A phenylalanine lies on one strand of this target, amid a stretch of hydrophobic side chains, with a lysine on a nearby strand. The target is a peptidase S24/S26A/S26B/S26C domain-containing protein from an Actinomycetes bacterium, possibly just one domain of it, and the binder is a nanobody. All structures and binding effects described here come from a predictive model, not from experiments.

The target sequence: MTALTTIQIIGPSMEPCLRNNDVWVAKPGKVAHPGQIIVFREPGRPELLSVKRIDRATTDGWWVVADNPVGAIDSEQFGAVPFDAVVARLLFRIRPLFRRS

The starting nanobody, numbered sequentially rather than by an antibody scheme: QVQLVESGGGLVQPGGSLRLSCAASGFTFSDYYMNWYRQVPGQGLEWVTSIDTEGDTVYADSVKGRFTVSRDNPKSTVSLQMNSLKPEDTGVYYCMALDEDDPDYPHWGQGTQVTVSS

Co-folded model of the target and the binder:
Amino acid sequence: MTALTTIQIIGPSMEPCLRNNDVWVAKPGKVAHPGQIIVFREPGRPELLSVKRIDRATTDGWWVVADNPVGAIDSEQFGAVPFDAVVARLLFRIRPLFRRS
Amino acid sequence: QVQLVESGGGLVQPGGSLRLSCAASGFTFSDYYMNWYRQVPGQGLEWVTSIDTEGDTVYADSVKGRFTVSRDNPKSTVSLQMNSLKPEDTGVYYCMALDEDDPDYPHWGQGTQVTVSS
């Protein structure tokens, strides 16, 4: 039995989908699939939680990408995210409720 | 044709309880995240609680421990048990459904009024 949680988004790396101070519902656990946005312990800096989109599976873990590549740190820099480093996946935004294109 | 119909609102004294219900039709209920929002006088819509397709829940801090959301997939209903009600819980409560695969297109009910007043 796993409770859902809320995550506040900090920073611009996932714009336009996630904007600074957005609040999302997230599902804790390690189950995830390509196209989903995950919260994970960053390889090489496991004390830091990062949020990125899964591009694809590899034999070593998830290859993740920033939706906003400007200045972003993603798998191009740190490699694949081990499957067991995933903490949660994002489900949907609850604040702001509405965002037009 | 998607419909969400809320019921169960009313007038209650502080400390009282109400149970809201939302009857859904026109979509595959088990594939949808279900949500409660409220319109508090003088404020915008405030998120209250959500329940995912597997029945896992999350609550706004202001209602945690007092409100319980549940879903009955065979009956296509989501319910909100509200206990220990306070005047600040007064508002119009809306049921909202999000497709797990397309969460940018919410479906809304018309709302049910909850008034907590002595």

That phenylalanine is the target's Phe92, and the lysine is Lys27. At the start, the nanobody's Tyr33, Ser50 and Leu98 gather around Phe92, while its acidic CDR2 loop faces Lys27 and the target's N-terminal segment. Each variant is made from the best design so far and compared with it.

## Positions 54 and 56

What happens with lysine in place of Glu54 and tyrosine in place of Asp56? Both original CDR2 residues form salt bridges with the target's Lys27, and Asp56 also rests against Thr2 and Leu4. The calculation strongly disfavors this variant, and the model cannot place it reliably. Removing the acids and putting a positive charge near Lys27 probably spoils the attraction, though the two mutations cannot be judged separately.

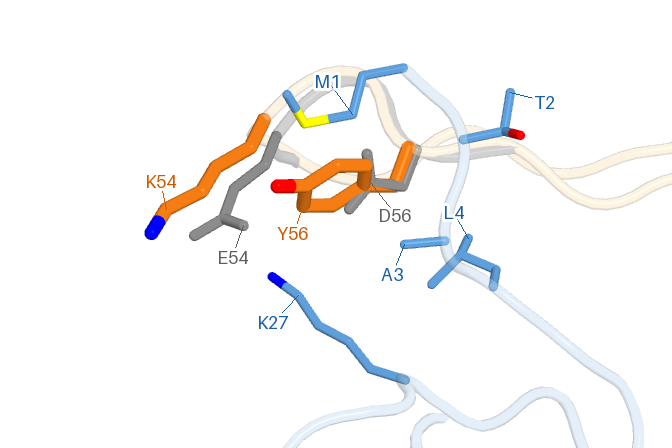
Lysine in place of Glu54 and tyrosine in place of Asp56, with old side chains gray, new ones orange, and target residues, including Leu4 and Lys27, blue. The close-ups each come from a single predicted structure, whose polar contacts are dashed; some don't hold up in repeat predictions, and the text doesn't count them.

## Position 52

How does tryptophan fare in place of Asp52? This CDR2 aspartate touches the target's Leu4 and pairs with Lys27. The variant ranks far lower, with no dependable binding arrangement. A large, neutral ring cannot form the salt bridge and may also crowd the site.

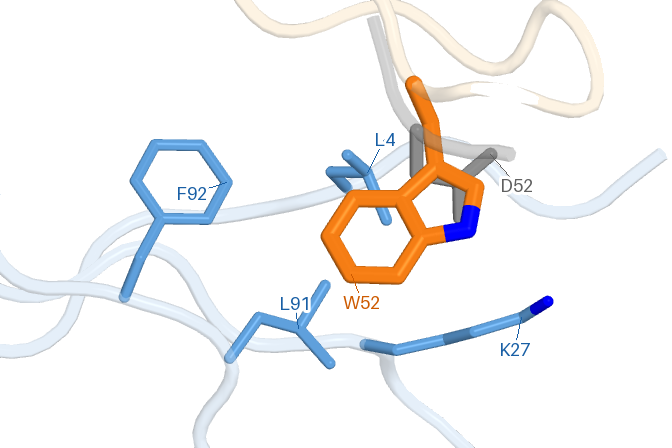
Tryptophan in place of Asp52, near the target's Leu4, Lys27, Leu91 and Phe92.

## Positions 104 and 106

What about serine in place of Asp104, together with glycine in place of Pro106? Neither CDR3 residue keeps a consistent hold on the target. The pair is expected to help, and both mutations are carried forward. The new residues make no lasting contact either, so contacts do not explain the gain. Glycine may let the loop settle differently, but either mutation could be responsible.

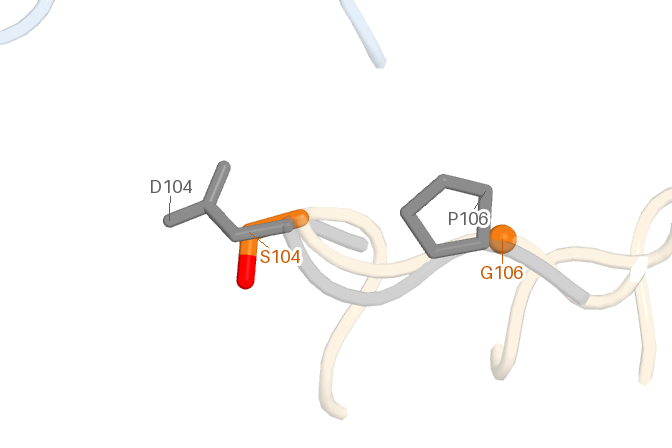
Serine in place of Asp104 and glycine in place of Pro106, with no target residue close enough to show.

## Position 50

Does it matter if alanine stands in place of Ser50, a CDR2 residue lying against the target's Phe92? By the model, this variant is more likely to bind, and it becomes the best design so far. Alanine keeps the contact, and the nanobody's Asn35 now reaches Phe92 too. Dropping the hydroxyl plausibly gives the ring a snugger, less polar seat.

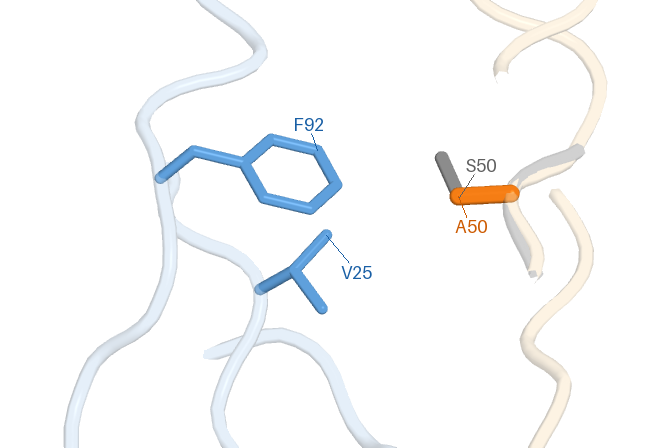
Alanine in place of Ser50, beside the target's Val25 and Phe92.

## Position 98

Leu98, in CDR3, also leans on the target's Phe92, so what follows from phenylalanine in place of Leu98? The mutation is expected to hurt badly. The new ring still touches Phe92 but finds no further partner. The contacts leave the loss unexplained, although a flat, rigid ring may fit this space less well than a branched chain.

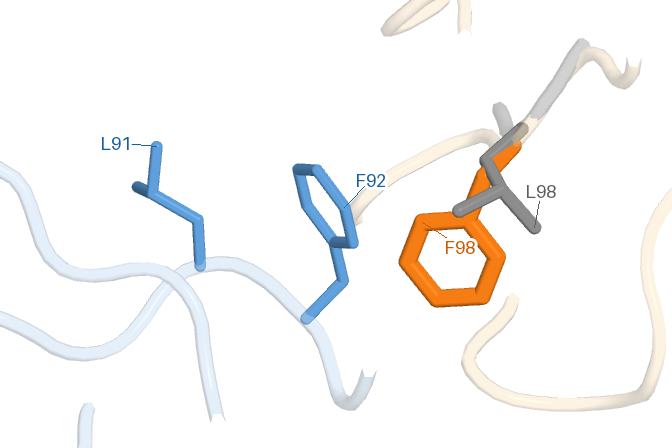
Phenylalanine in place of Leu98, beside the target's Leu91 and Phe92.

## Another ring at 98

And tyrosine in place of Leu98, offering a hydroxyl-bearing ring where leucine meets the target's Phe92? This variant ranks far lower as well, though the Phe92 contact survives. Since both aromatics fare poorly, their shared size and shape are a likelier cause than the hydroxyl. Leucine stays.

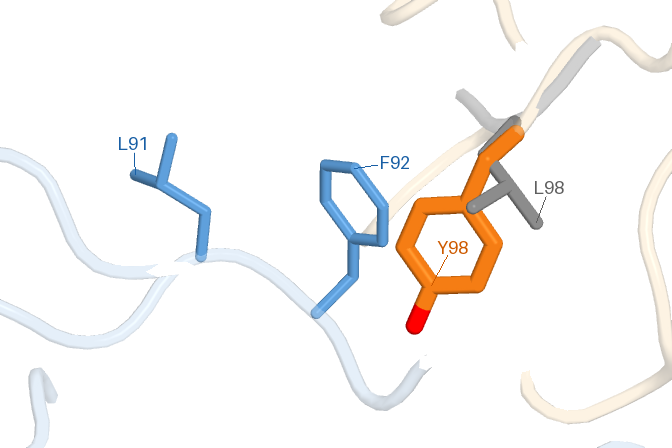
Tyrosine in place of Leu98, beside the target's Leu91 and Phe92.

## Position 57

What does asparagine do in place of Thr57, a CDR2 residue whose backbone hydrogen-bonds to the backbone of the target's Leu4? The ranking hardly moves, and threonine is retained. Asparagine makes the same bond, which presumably survives because it needs no side-chain atoms.

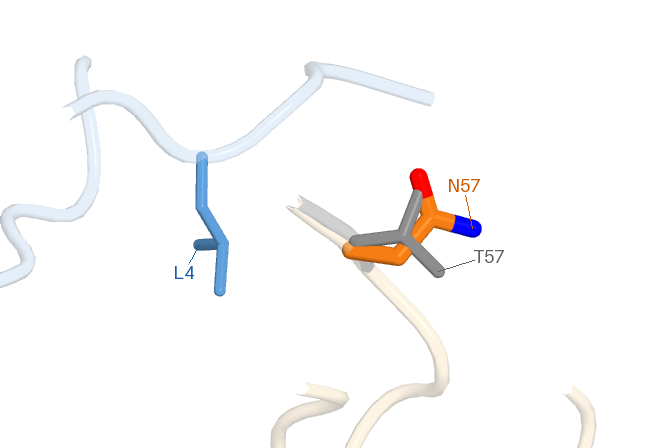
Asparagine in place of Thr57, next to the target's Leu4.

## Back to position 52

How is glutamine received in place of Asp52, the aspartate that contacts the target's Leu4 and bridges to Lys27? The model finds the variant much less likely to bind and settles on no convincing placement. Glutamine is polar and much smaller than tryptophan, so bulk alone seems a poor explanation. The missing negative charge fits both results.

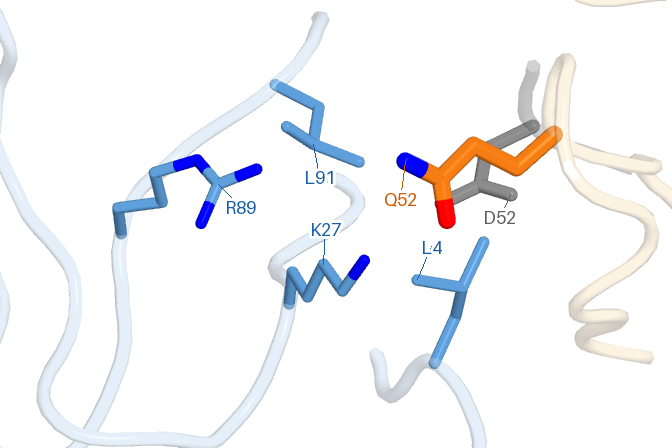
Glutamine in place of Asp52, near the target's Leu4, Lys27, Arg89 and Leu91.

## Position 33

What is the effect of leucine in place of Tyr33, the CDR1 residue that spans the target's Leu91 and Phe92? It is heavily disfavored by the calculation. Leucine keeps Phe92 but loses Leu91, suggesting that hydrophobicity is not enough without the reach and broad face of the ring.

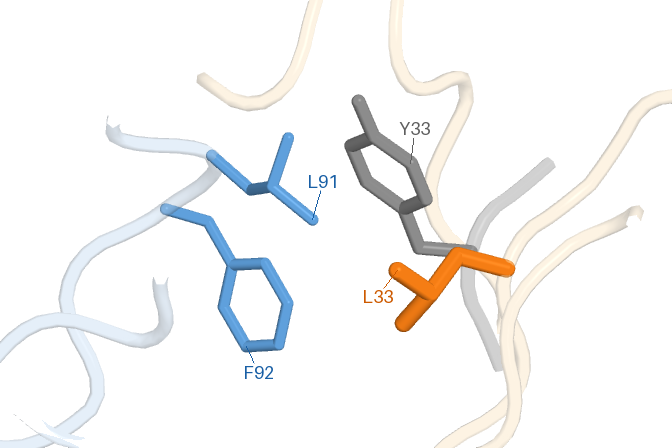
Leucine in place of Tyr33, beside the target's Leu91 and Phe92.

## Position 58

Val58, in CDR2, nestles against the target's Leu4, Thr5 and Val25. What comes of phenylalanine in place of Val58? The variant ranks far lower, and its position on the target becomes uncertain. The ring is probably too large for the space that valine fills.

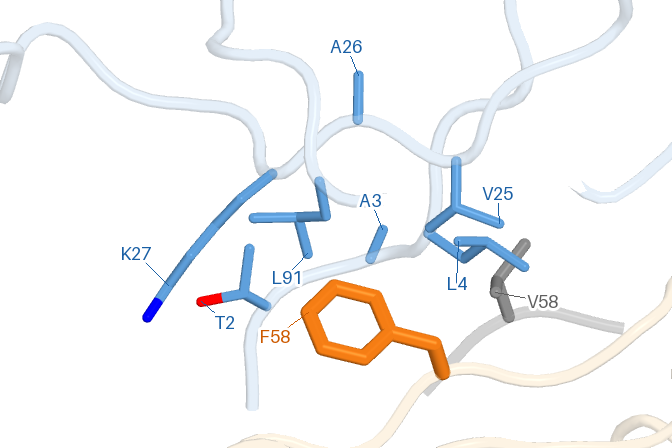
Phenylalanine in place of Val58, with target residues including Leu4, Val25 and Lys27.

## Positions 52 and 58 together

What if we combine glycine in place of Asp52 with proline in place of Val58? Both original residues touch the target's Leu4, with the aspartate also engaging Lys27 and the valine Thr5 and Val25. The combination is expected to hurt greatly, and no trustworthy complex emerges. Glycine gives up the charge, and proline may distort the backbone beside the hydrogen bond from the nanobody's Thr57. Either could account for the result.

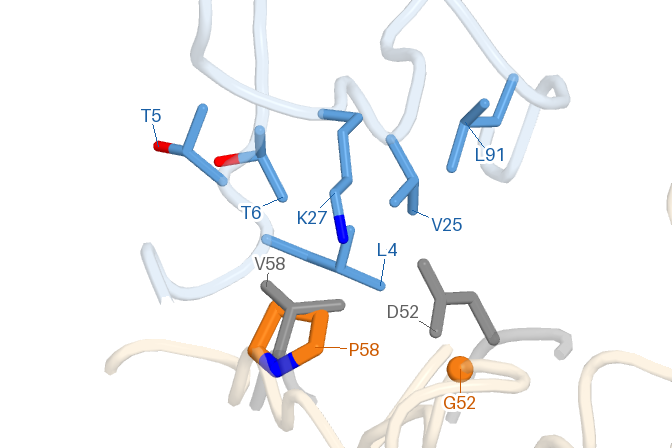
Glycine in place of Asp52 and proline in place of Val58, with target residues including Leu4, Val25 and Lys27.

## A flexible chain at 58

How does methionine do in place of Val58, whose short branches meet the target's Leu4, Thr5 and Val25? By the model, binding becomes much less likely. Methionine keeps Leu4 and Thr5 but trades Val25 for Thr6, while the nanobody's Trp47 loses its own contact with Thr6. The longer chain seems to intrude on a neighbor, which again points to a site cut to valine's shape.

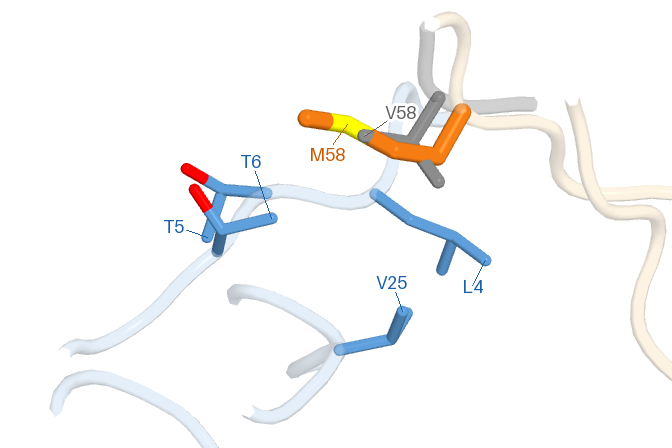
Methionine in place of Val58, near the target's Leu4, Thr5, Thr6 and Val25.

## Position 100

What changes with aspartate in place of Glu100, a CDR3 residue with no persistent target contact? The calculation favors it, and it joins the best design so far. Asp100 only grazes the target's Leu91 and Phe92, but the neighboring Asp101 now lies against Trp24 and Phe92 and forms a backbone-to-backbone hydrogen bond with Arg93. The charge is unchanged, so the shorter side chain probably acts by letting the loop settle against the target.

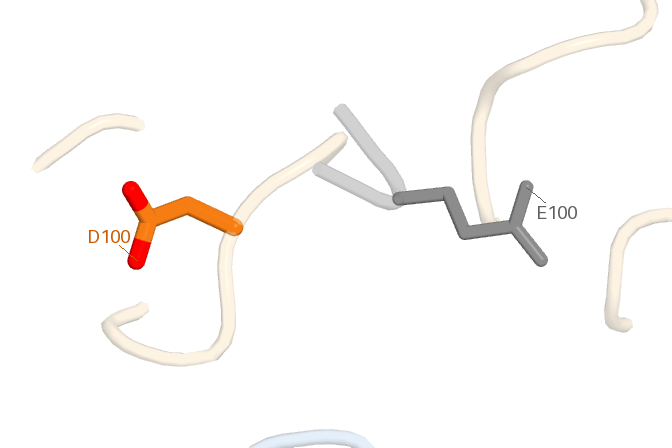
Aspartate in place of Glu100, with the earlier binder overlaid on the new pose and no target residue near enough to draw.

## Back to position 33

What should we expect from valine in place of Tyr33, whose ring covers the target's Leu91 and Phe92? The variant ranks lower. Valine touches only Phe92, and the nanobody's Asn35 loses its contact with that ring. Like leucine, valine misses Leu91, which supports the idea that reach matters here.

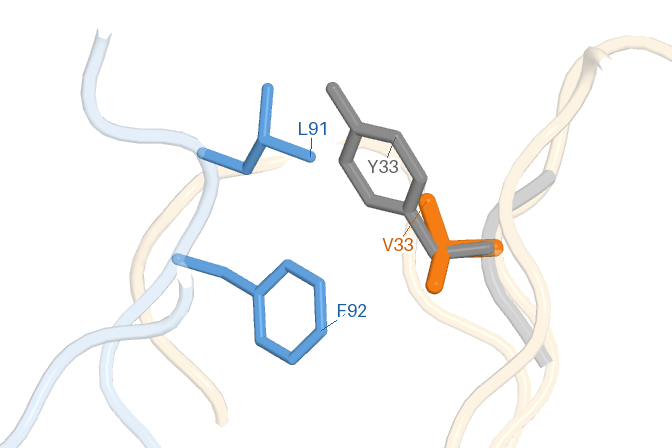
Valine in place of Tyr33, beside the target's Leu91 and Phe92.

## Position 56 alone

How about isoleucine in place of Asp56, which touches the target's Thr2 and Leu4 and pairs with Lys27? This mutation is strongly disfavored by the calculation. Isoleucine lies against Ala3 and Leu4, but the Thr2 contact and the salt bridge are gone. Nonpolar packing apparently cannot repay the lost charge, a loss shared by the earlier variant with tyrosine here.

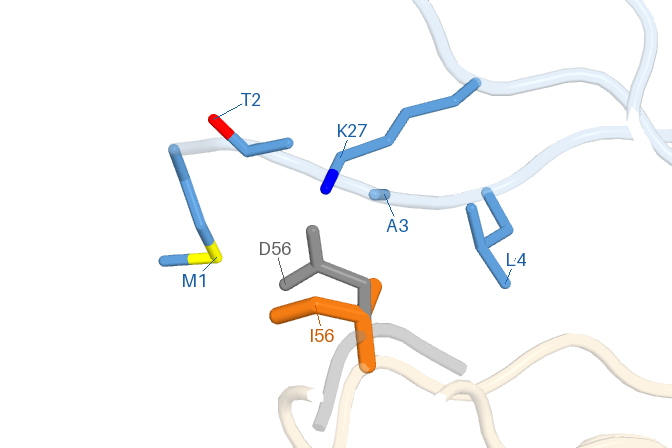
Isoleucine in place of Asp56, with target residues including Ala3, Leu4 and Lys27.

## Back to position 57

And what of valine in place of Thr57, the backbone partner of the target's Leu4? It is expected neither to help nor to hurt appreciably, so threonine remains. The hydrogen bond persists, as with asparagine, suggesting that side-chain polarity matters little here.

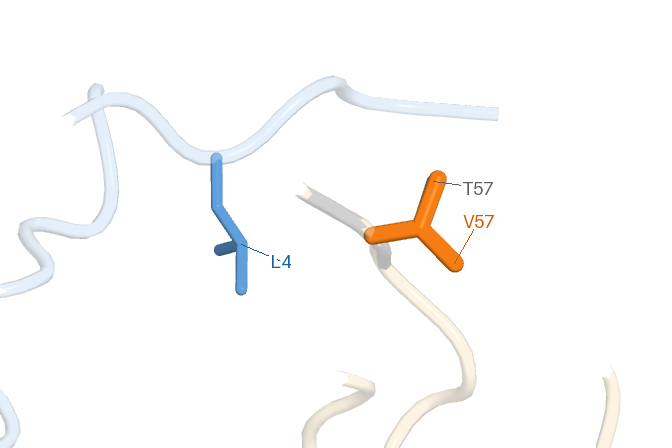
Valine in place of Thr57, next to the target's Leu4.

## What the target wants

The best design overall carries alanine in place of Ser50, aspartate in place of Glu100, serine in place of Asp104 and glycine in place of Pro106. It ranks far higher than the start, and its predicted interface is confident.

Its sequence: QVQLVESGGGLVQPGGSLRLSCAASGFTFSDYYMNWYRQVPGQGLEWVTAIDTEGDTVYADSVKGRFTVSRDNPKSTVSLQMNSLKPEDTGVYYCMALDDDDPSYGHWGQGTQVTVSS

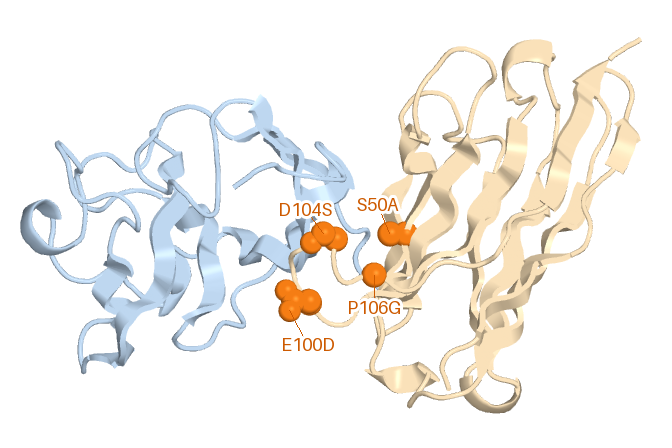
The whole final complex, with the target pale blue, the nanobody pale orange, and side chains that differ from the start as orange spheres.

Facing the target's Lys27, the predictions favor an acidic CDR2: Asp52 and Asp56, along with Glu54, which is never varied alone. Around the target's Phe92 they favor a close fit, with a tyrosine at 33 that also reaches Leu91, a small nonpolar alanine at 50 and leucine at 98. Compact valine suits position 58, while position 57 binds through its backbone and tolerates asparagine or valine.

In CDR3, the model prefers the shorter acid at 100 and the serine and glycine pair at 104 and 106. In that loop Asp101 meets the target's Trp24, Phe92 and Arg93, Asp102 forms a salt bridge with Arg93, and Pro103 rests on Arg93 and Leu97. The framework's Tyr37, Leu45, Trp47 and Trp108, all untested, cover the target's Thr6, Ile94 and Leu97.

The predictions argue against removing the charge at 52 or 56, putting smaller aliphatic residues at 33, adding aromatic rings at 98, or enlarging the side chain at 58.